# Mutating a nanobody against coiled-coil-helix-coiled-coil-helix domain-containing protein 7

The target is coiled-coil-helix-coiled-coil-helix domain-containing protein 7 from Pancrustacea, possibly a single domain of it.

Target sequence: MVDEKNPCLKEQNQSFHCLTENNYNRNACAGYFENYKRCKDFWNEVRVTRRREGIQPNLPPAEEREQIKRDLLNKSRSGTL

Starting nanobody, numbered sequentially along the chain: QVQLVESGGGLVQPGGSLRLSCAASGSISGMEIVGWYRQAPGEQRESVASMRNDSVIYYADSVKGRFTISRDNAKNTVALQMNSLKPEDTAVYYCHAFRFDDDGVKDYWGQGTQVTVSS

Folding the sequences together gives this model.
């Protein structure tokens, strides 16, 4: 259930792992919290775009997410050069 | 949103006990981690004890065996039982809660309660 609704579960777990490794010192883990936020921002943009285009579900099913990331990375690379 | 208010601090002699309580104005059942931090003058704030859901996940080495964290989700409270207090436990103690949210990590801090352990 959480994986279907939380596309950033890996980044969330990395943040928890950082806390356990650093005696729950929040400042030592700020980079992981920022990485979690970037992940959430990415998938929020995907949701918004799909809603605008009439595609349901707005949050892609878990099994489609890796391909969607690869497709968007490929588009970004063609614009980066 | 959620406000946290600590109580139970004060002056105590070495070897004594105190029980800190943290009352939340909103539900803490949705928080990923609840816990207690402390900060002595000139020091960085350090984690003392933490729970994830109903399980204790952390005690600082300096307090193991002497402090016990607990929570009561129905009463929206988090408590820290502090036994065998030492002068080095002197600090301001802060209640803390946090969760992962759609905007990132959300932290909630109390105002702090002073604990002074002195002869």
């Amino acid at each position: 259930m959480v994986d279907e609704k939380n596309p950033c579960l890996k980044e969330q777990n990395q943040s928890f792992h950082c806390l356990t490794e650093n005696n729950y010192n929040r400042n030592a883990c700020a980079g992981y919290f920022e990485n979690y936020k970037r992940c959430k921002d990415f998938w929020n943009e995907v949701r918004v775009t799909r809603r605008r285009e009439g595609i349901q579900p707005n949050l892609p099913p878990a099994e489609e997410r890796e391909q969607i990331k690869r497709d968007l990375l490929n588009k970004s690379r063609s614009g980066t050069l | 949103q959620v406000q946290l208010v600590e109580s139970g601090g004060g002056l105590v002699q070495p070897g004594g006990s105190l029980r800190l309580s943290c009352a939340a104005s909103g539900s803490i059942s949705g928080m990923e981690i609840v816990g207690w931090y402390r900060q002595a003058p000139g020091e960085q704030r350090e984690s003392v004890a933490s729970m994830r859901n109903d399980s204790v996940i952390y005690y600082a080495d300096s307090v193991k065996g002497r402090f016990t964290i607990s929570r009561d989700n129905a009463k929206n409270t988090v408590a820290l039982q502090m036994n065998s207090l030492k002068p080095e436990d002197t600090a301001v103690y802060y209640c803390h809660a946090f969760r992962f949210d759609d905007d990132g990590v959300k932290d909630y801090w109390g105002q702090g309660t002073q604990v002074t352990v002195s002869s």

None of these binders has been made or tested, and every structure and binding effect described here is a computational prediction.

## I to L at position 57 and V to Q at position 105

The starting nanobody is the first parent sequence, the design a mutant must beat. Its I57, in CDR2, lies against target Y24, and its V105, in CDR3, against target F33. Changing these to L and Q is predicted to weaken binding greatly, and the mutant is dropped.

No reliable binding pose emerges. A polar amide may be a poor partner for the F33 ring, but either mutation could be responsible.

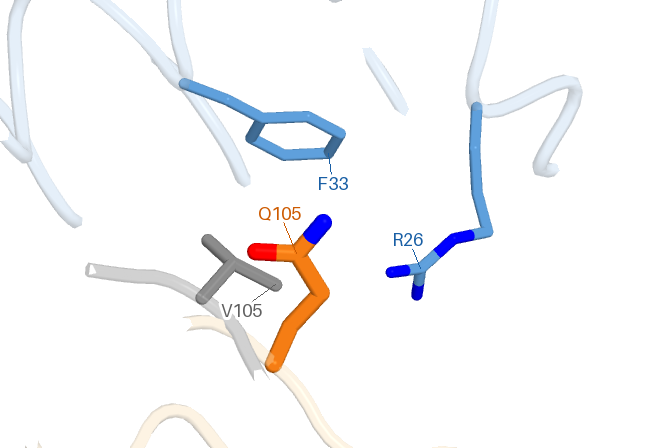
V to Q at position 105 near target R26 and F33, with the old side chain in gray, the new one in orange and target residues in blue. Each close-up shows one of several predicted models, with close polar atoms joined by dashes; the text follows the consensus of the predictions, so the two can differ.

## D to E at position 107

Binder D107, in CDR3, forms a salt bridge with target R26. With E in its place, the mutant ranks higher and becomes the parent sequence.

E107 keeps the salt bridge and also rests against R26, probably because its extra methylene lets it lie alongside the arginine. Elsewhere, binder Y58 gains a hydrogen bond to the backbone of target N23, binder D102 gains a backbone hydrogen bond to target N44, and binder V105 reaches target Y36. Binder I33 loses its packing on target Y24.

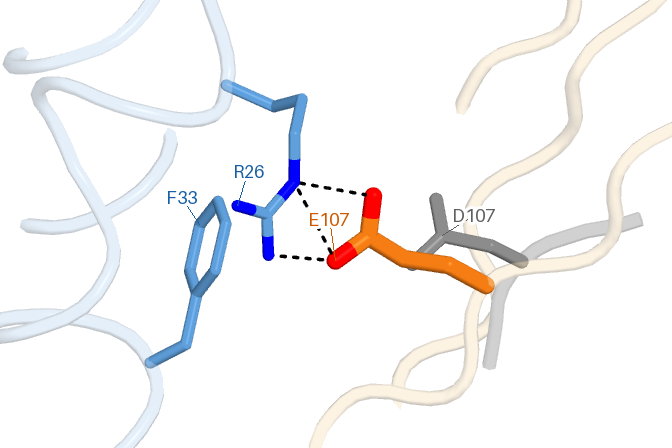
D to E at position 107, with target R26 and F33.

## D to T at position 103 and G to I at position 104

Both CDR3 residues only graze the target: D103 at K37, and G104 at Y36 and K37. Replacing them with T and I ranks far lower, so the parent sequence stays.

The model cannot place this mutant with confidence. Glycine allows backbone angles that branched residues resist, so the loop may be strained, although the two effects cannot be separated.

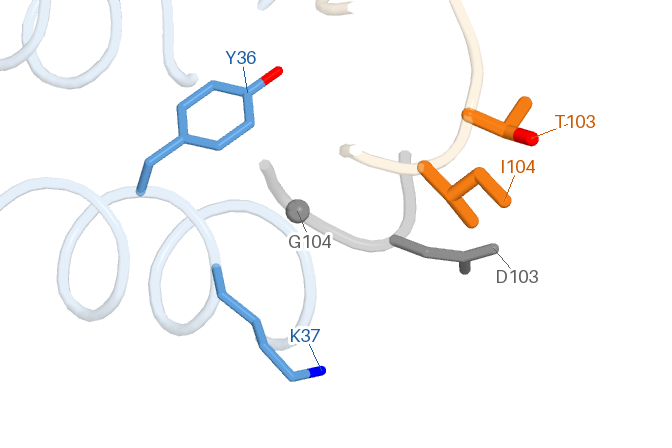
D to T at position 103 and G to I at position 104, overlaid on the parent pose by target Y36 and K37.

## D to S at position 102

In CDR3, D102 makes a salt bridge with target K40 and a backbone hydrogen bond to target N44. Predicted binding is weaker with S, which is not kept.

S102 only brushes K40, and binder V105 no longer packs against target Y36. A short, neutral side chain cannot replace the charge pair, which likely helps hold this part of the loop down.

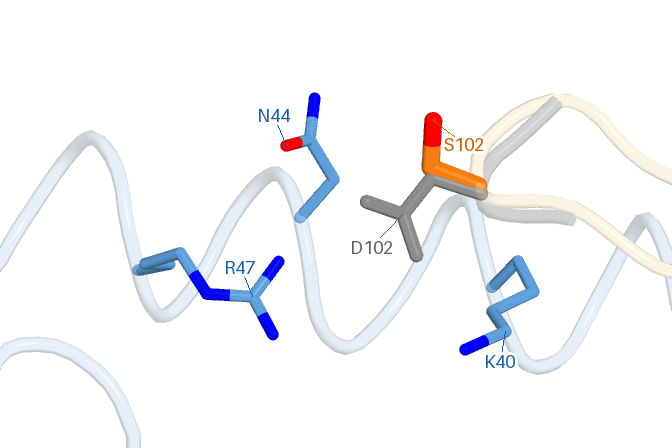
D to S at position 102, with target K40, N44 and R47.

## E to G at position 32

E32, in CDR1, leans on target F16. The mutant with G here ranks worse and is set aside.

G32 has no lasting contact with the target. Binder Y58 also loses its hydrogen bond to target N23, while binder V105 and W109 lose their packing on target Y36 and R26, respectively. Removing the side chain may uncover F16 and make CDR1 more flexible.

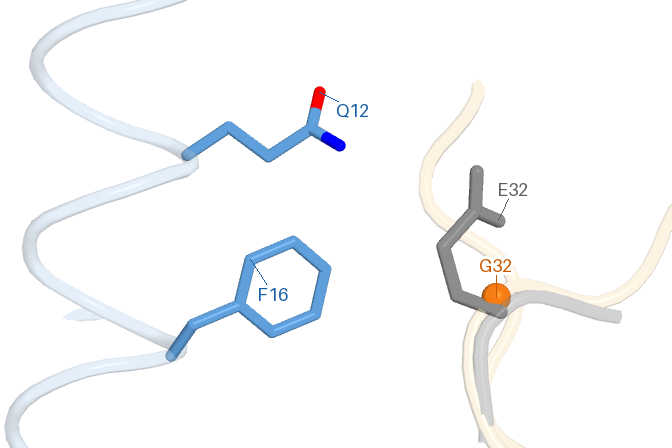
E to G at position 32, with target Q12 and F16.

## D to Y at position 101

Binder D101, in CDR3, makes a backbone hydrogen bond to target Y36. Substituting Y is predicted to impair binding severely, and the parent sequence is retained.

That bond survives, and binder I33 regains target Y24. However, the hydrogen bonds from binder Y58 to target N23 and binder D102 to target N44 disappear, as does the packing of binder F98 on target R26. The ring may disturb how the loop sits while adding no contact of its own.

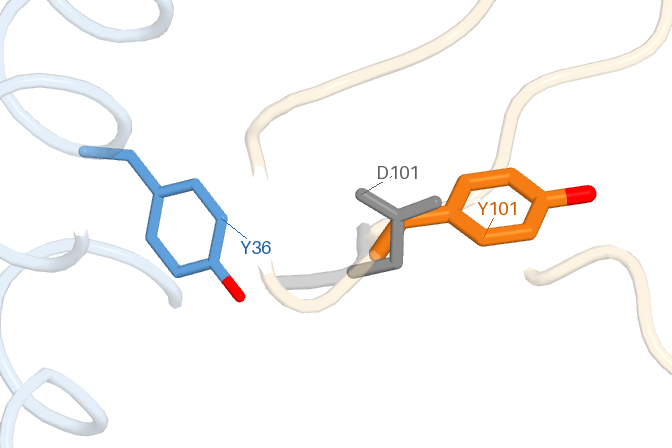
D to Y at position 101, with target Y36.

## R to T at position 52

R52, in CDR2, lies against target F16. With T there, the mutant ranks far worse and is discarded.

T52 still meets F16, but the nanobody shifts. Binder E32 leaves F16 for target Y36 and a salt bridge with K40. Framework residue Y37 trades its hydrogen bond to the backbone of target Y24, and its packing on R26, for packing on Y24. Arginine's long side chain and flat, charged tip suit an aromatic ring and may help fix the binder's orientation.

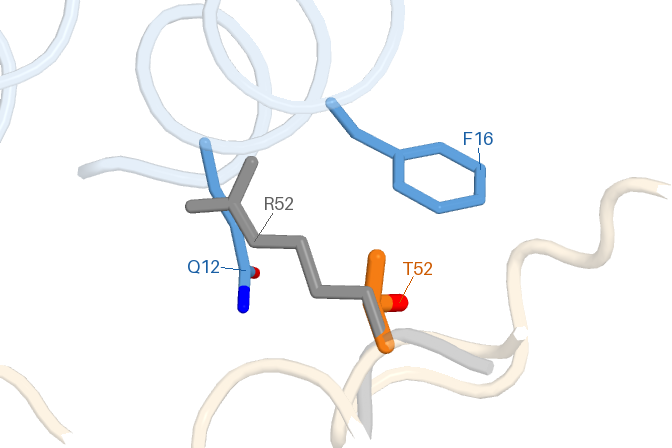
R to T at position 52 near target Q12 and F16, with the old binder overlaid on the new pose.

## D to W at position 101

This mutant puts W in place of D101, the binder residue with a backbone hydrogen bond to target Y36. It ranks lower and is not carried forward.

The bond persists, but binder Y58 loses its hydrogen bond to target N23, and binder F98 and V105 lose their packing on target R26 and Y36, respectively. Again a ring seems to unsettle other contacts. Size cannot be the whole explanation, since W costs less than the smaller Y.

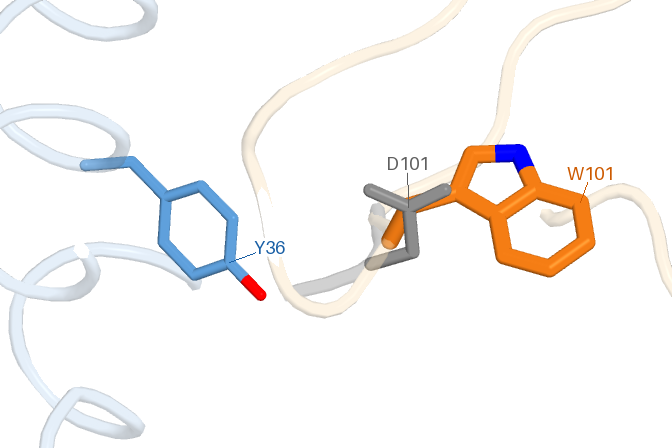
D to W at position 101, with target Y36.

## G to M at position 104

Binder G104, in light contact with target Y36 and K37, now changes alone, to M. Predicted binding is much weaker, and G stays.

As with the mutant containing I104, there is no dependable pose. This single mutation supports the idea that the position needs glycine's flexibility or its small size.

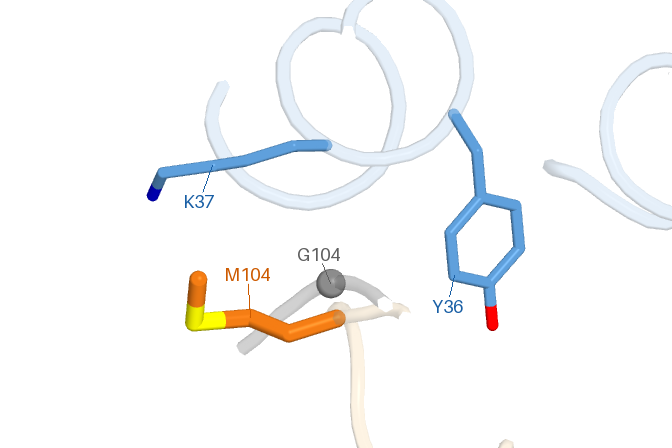
G to M at position 104, overlaid on the parent pose by target Y36 and K37.

## R to V at position 52 and D to E at position 102

Binder R52 covers target F16, while binder D102 pairs with target K40 and makes a backbone hydrogen bond to N44. Changing them to V and E ranks far lower, leaving the parent sequence in place.

No convincing complex is predicted. The earlier result with T52 makes the loss of arginine a plausible cause, but the longer acid at 102 could also contribute.

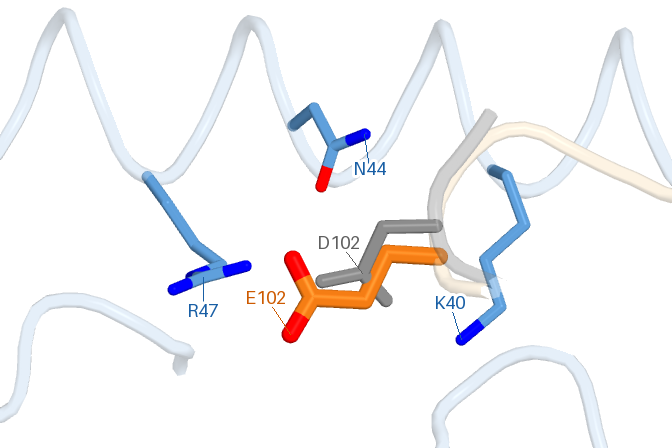
D to E at position 102, overlaid on the parent pose by target K40, N44 and R47.

## R to L at position 52

Here L replaces binder R52, which rests on target F16. The mutation is predicted to weaken binding sharply and is rejected.

The pose is again uncertain. Leucine is normally a reasonable neighbor for phenylalanine, so hydrophobicity alone appears insufficient. The results with T, V and L are all consistent with a need for arginine's reach or charge.

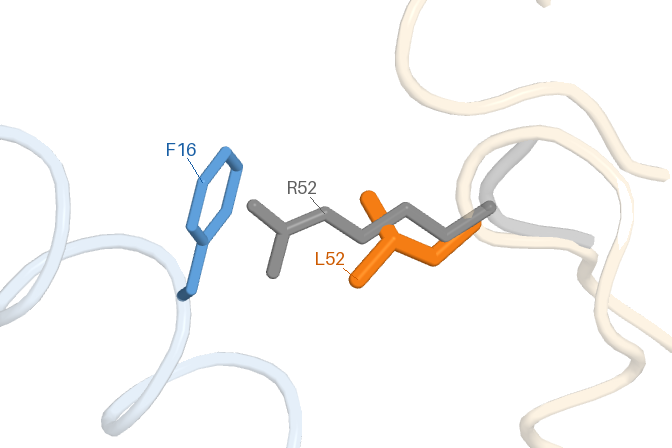
R to L at position 52, overlaid on the parent pose by target F16.

## D to G at position 101

Binder D101, with its backbone hydrogen bond to target Y36, becomes G. The mutant ranks about the same, and the parent sequence is unchanged.

The hydrogen bond remains, as it can when it needs no side chain from the binder. The acid thus seems dispensable, which suggests that Y and W suffered for what they added.

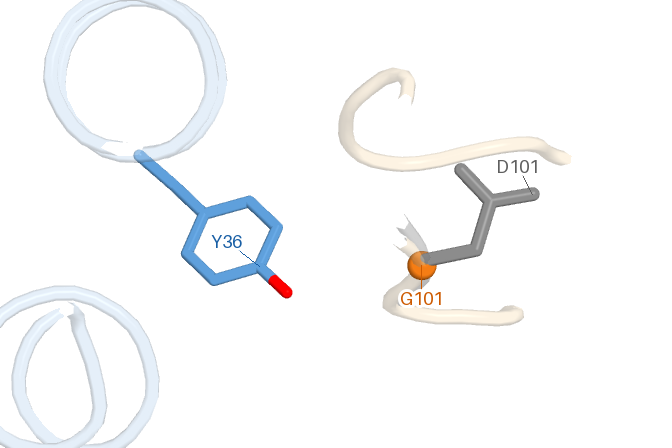
D to G at position 101, with target Y36.

## E to N at position 32

N takes the place of E32, the CDR1 residue against target F16. This is predicted to improve binding, and the mutant becomes the parent sequence.

N32 still packs against F16, and the contacts offer no clear explanation for the gain. Given the result with G, a compact side chain may fit here better than either a longer one or none.

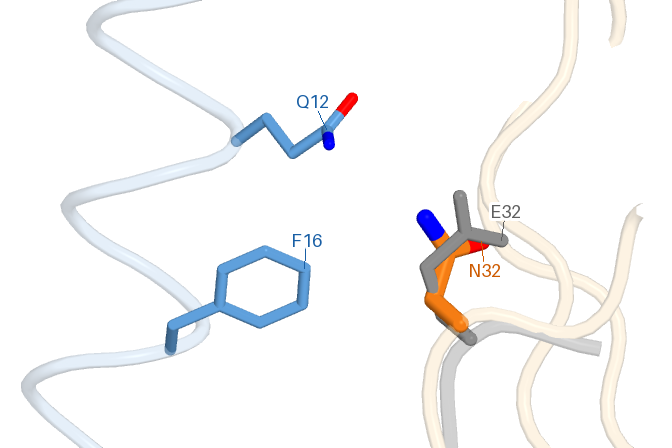
E to N at position 32, with target Q12 and F16.

## F to Y at position 100

Binder F100, in CDR3, nestles among target Q12, S15, F16, F33 and Y36. Adding a hydroxyl to make Y ranks worse, so F is retained.

Y100 hydrogen-bonds to S15 and still lies against Q12 and Y36, but loses its packing on F16 and F33. The hydroxyl probably displaces the ring, and the new bond does not seem to repay the lost aromatic contacts.

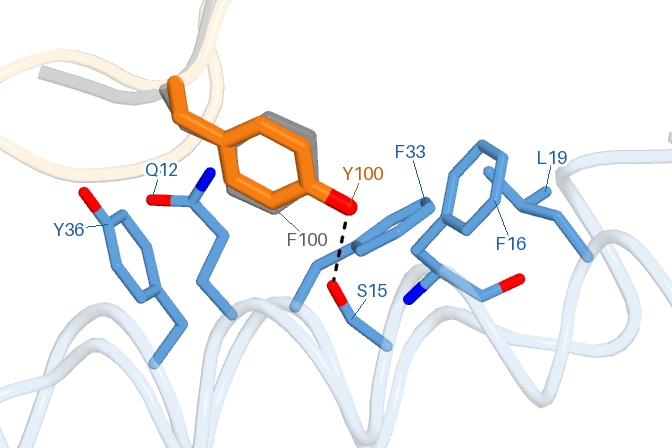
F to Y at position 100, with target Q12, S15, F16, L19, F33 and Y36.

## E to G at position 107

Binder E107 both lies along target R26 and forms a salt bridge with it. With G instead, predicted binding is far weaker, and the mutation is dropped.

G107 hardly reaches R26. Binder H96 picks up packing and a hydrogen bond to that arginine, but binder Y58 loses its hydrogen bond to target N23, and binder F98 and V105 lose target F33 and Y36, respectively. The acid likely serves as an anchor that histidine cannot replace.

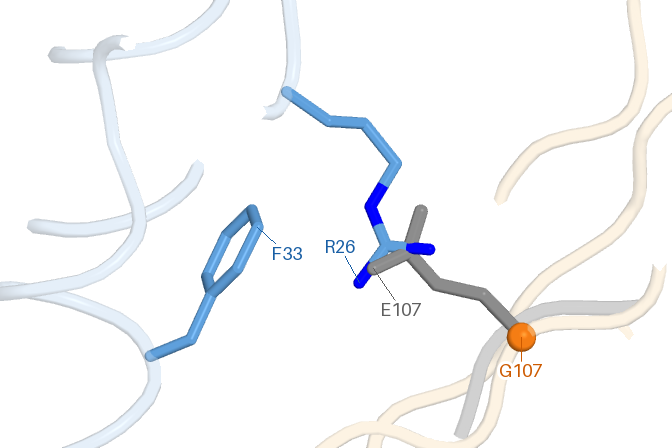
E to G at position 107, with target R26 and F33.

## D to E at position 101 and V to A at position 105

Binder D101 has its backbone hydrogen bond to target Y36, and binder V105 sits against target F33 and Y36. The mutant with E101 and A105 ranks much lower and is not kept.

It yields no trustworthy pose. Alanine may be too small to cover the rings, and both mutants that alter V105 fare badly. Each carries a second mutation, however, so the cause remains open.

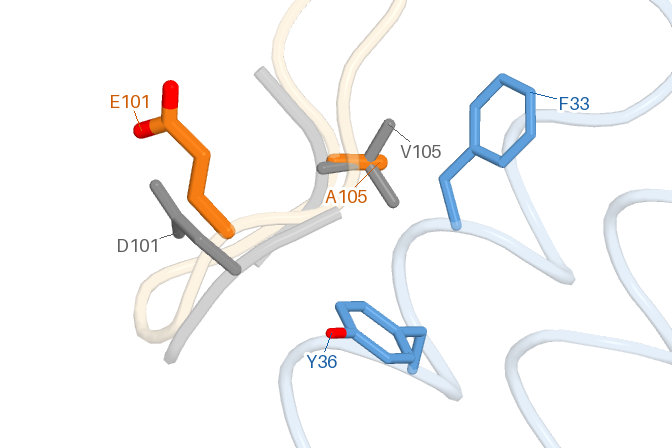
D to E at position 101 and V to A at position 105, with target F33 and Y36.

## M to L at position 31 and S to G at position 55

Neither M31 in CDR1 nor S55 in CDR2 touches the target consistently. Changing them to L and G is predicted to strengthen binding, and this mutant becomes the parent sequence.

The new residues also make no stable contact. Binder I33 and S50 now pack against target Y24 as binder I57 leaves it, and binder H96 settles on target R26. The effect is probably indirect, through loop shape, and cannot be assigned to either mutation alone.

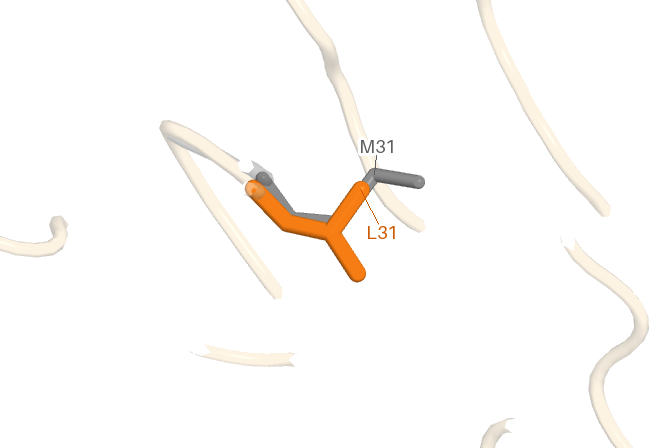
M to L at position 31, with no target residue near enough to be drawn.

## N to D at position 32

In the current parent sequence, binder N32 only skims target Q12 and F16. Swapping it for D leaves predicted binding essentially unchanged, and N stays.

D32 makes the same faint contacts. The two residues are similar in shape, which suggests that size matters more than charge here.

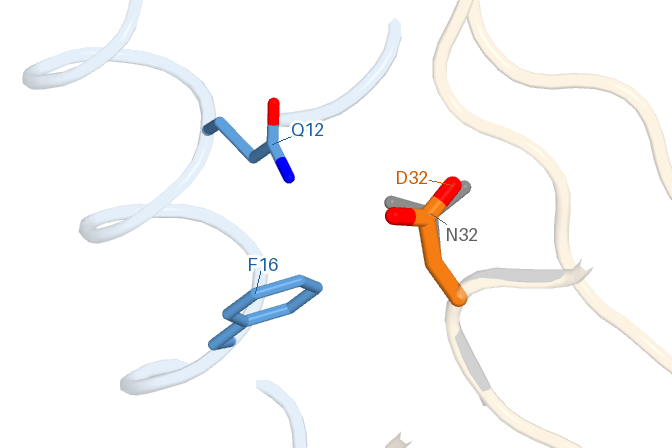
N to D at position 32, with target Q12 and F16.

## D to W at position 103

Binder D103, in marginal contact with target K37, becomes W. The mutant ranks about level with the parent sequence and does not replace it.

W103 just grazes target K37 and N44, while binder D102 gains a salt bridge with target R47 without evident benefit. Tolerance of such a large ring suggests that position 103 faces mostly toward solvent.

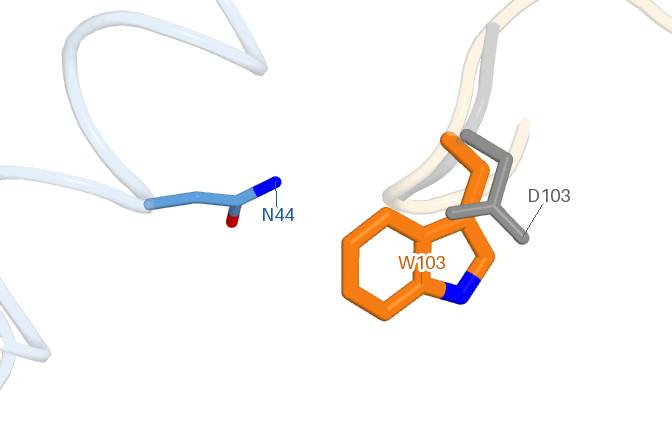
D to W at position 103, with target N44.

## The resulting design

The best design carries M to L at position 31, E to N at position 32, S to G at position 55 and D to E at position 107. It ranks far higher than the starting nanobody, and its interface is predicted with confidence.

Final sequence: QVQLVESGGGLVQPGGSLRLSCAASGSISGLNIVGWYRQAPGEQRESVASMRNDGVIYYADSVKGRFTISRDNAKNTVALQMNSLKPEDTAVYYCHAFRFDDDGVKEYWGQGTQVTVSS

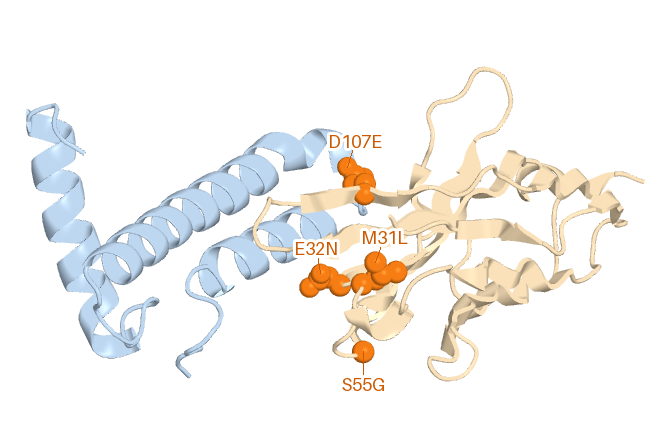
The final complex, with the target in pale blue, the binder in pale orange and side chains that differ from the start as orange spheres.

## What this target wants from a binder

The predictions favor nonpolar cover for the target's helical face. Binder F100 lies among target F16, F33 and Y36, binder F98 meets L19, R26 and F33, and binder V105 covers F33 and Y36. Binder R52 is preferred beside target F16. At the target's loop, binder I33, S47, S50 and Y58 surround Y24, while binder Y37 and Y58 hydrogen-bond to the backbone of Y24 and N23, respectively.

They also favor acids opposite the target's positive charges: E at 107, better than D, for R26, and D at 102 for K40. Away from these anchors, they favor G at 104, D or G at 101, compact N or D at 32, and L31 together with G55. Position 103 appears to have room for bulk.

The changes to avoid, by these predictions, are neutralizing either acid anchor, shortening R52, adding a hydroxyl to F100, putting a ring at 101 or a bulky side chain at 104, and removing the side chain at 32. V105 is safest left alone, though it was never changed in isolation.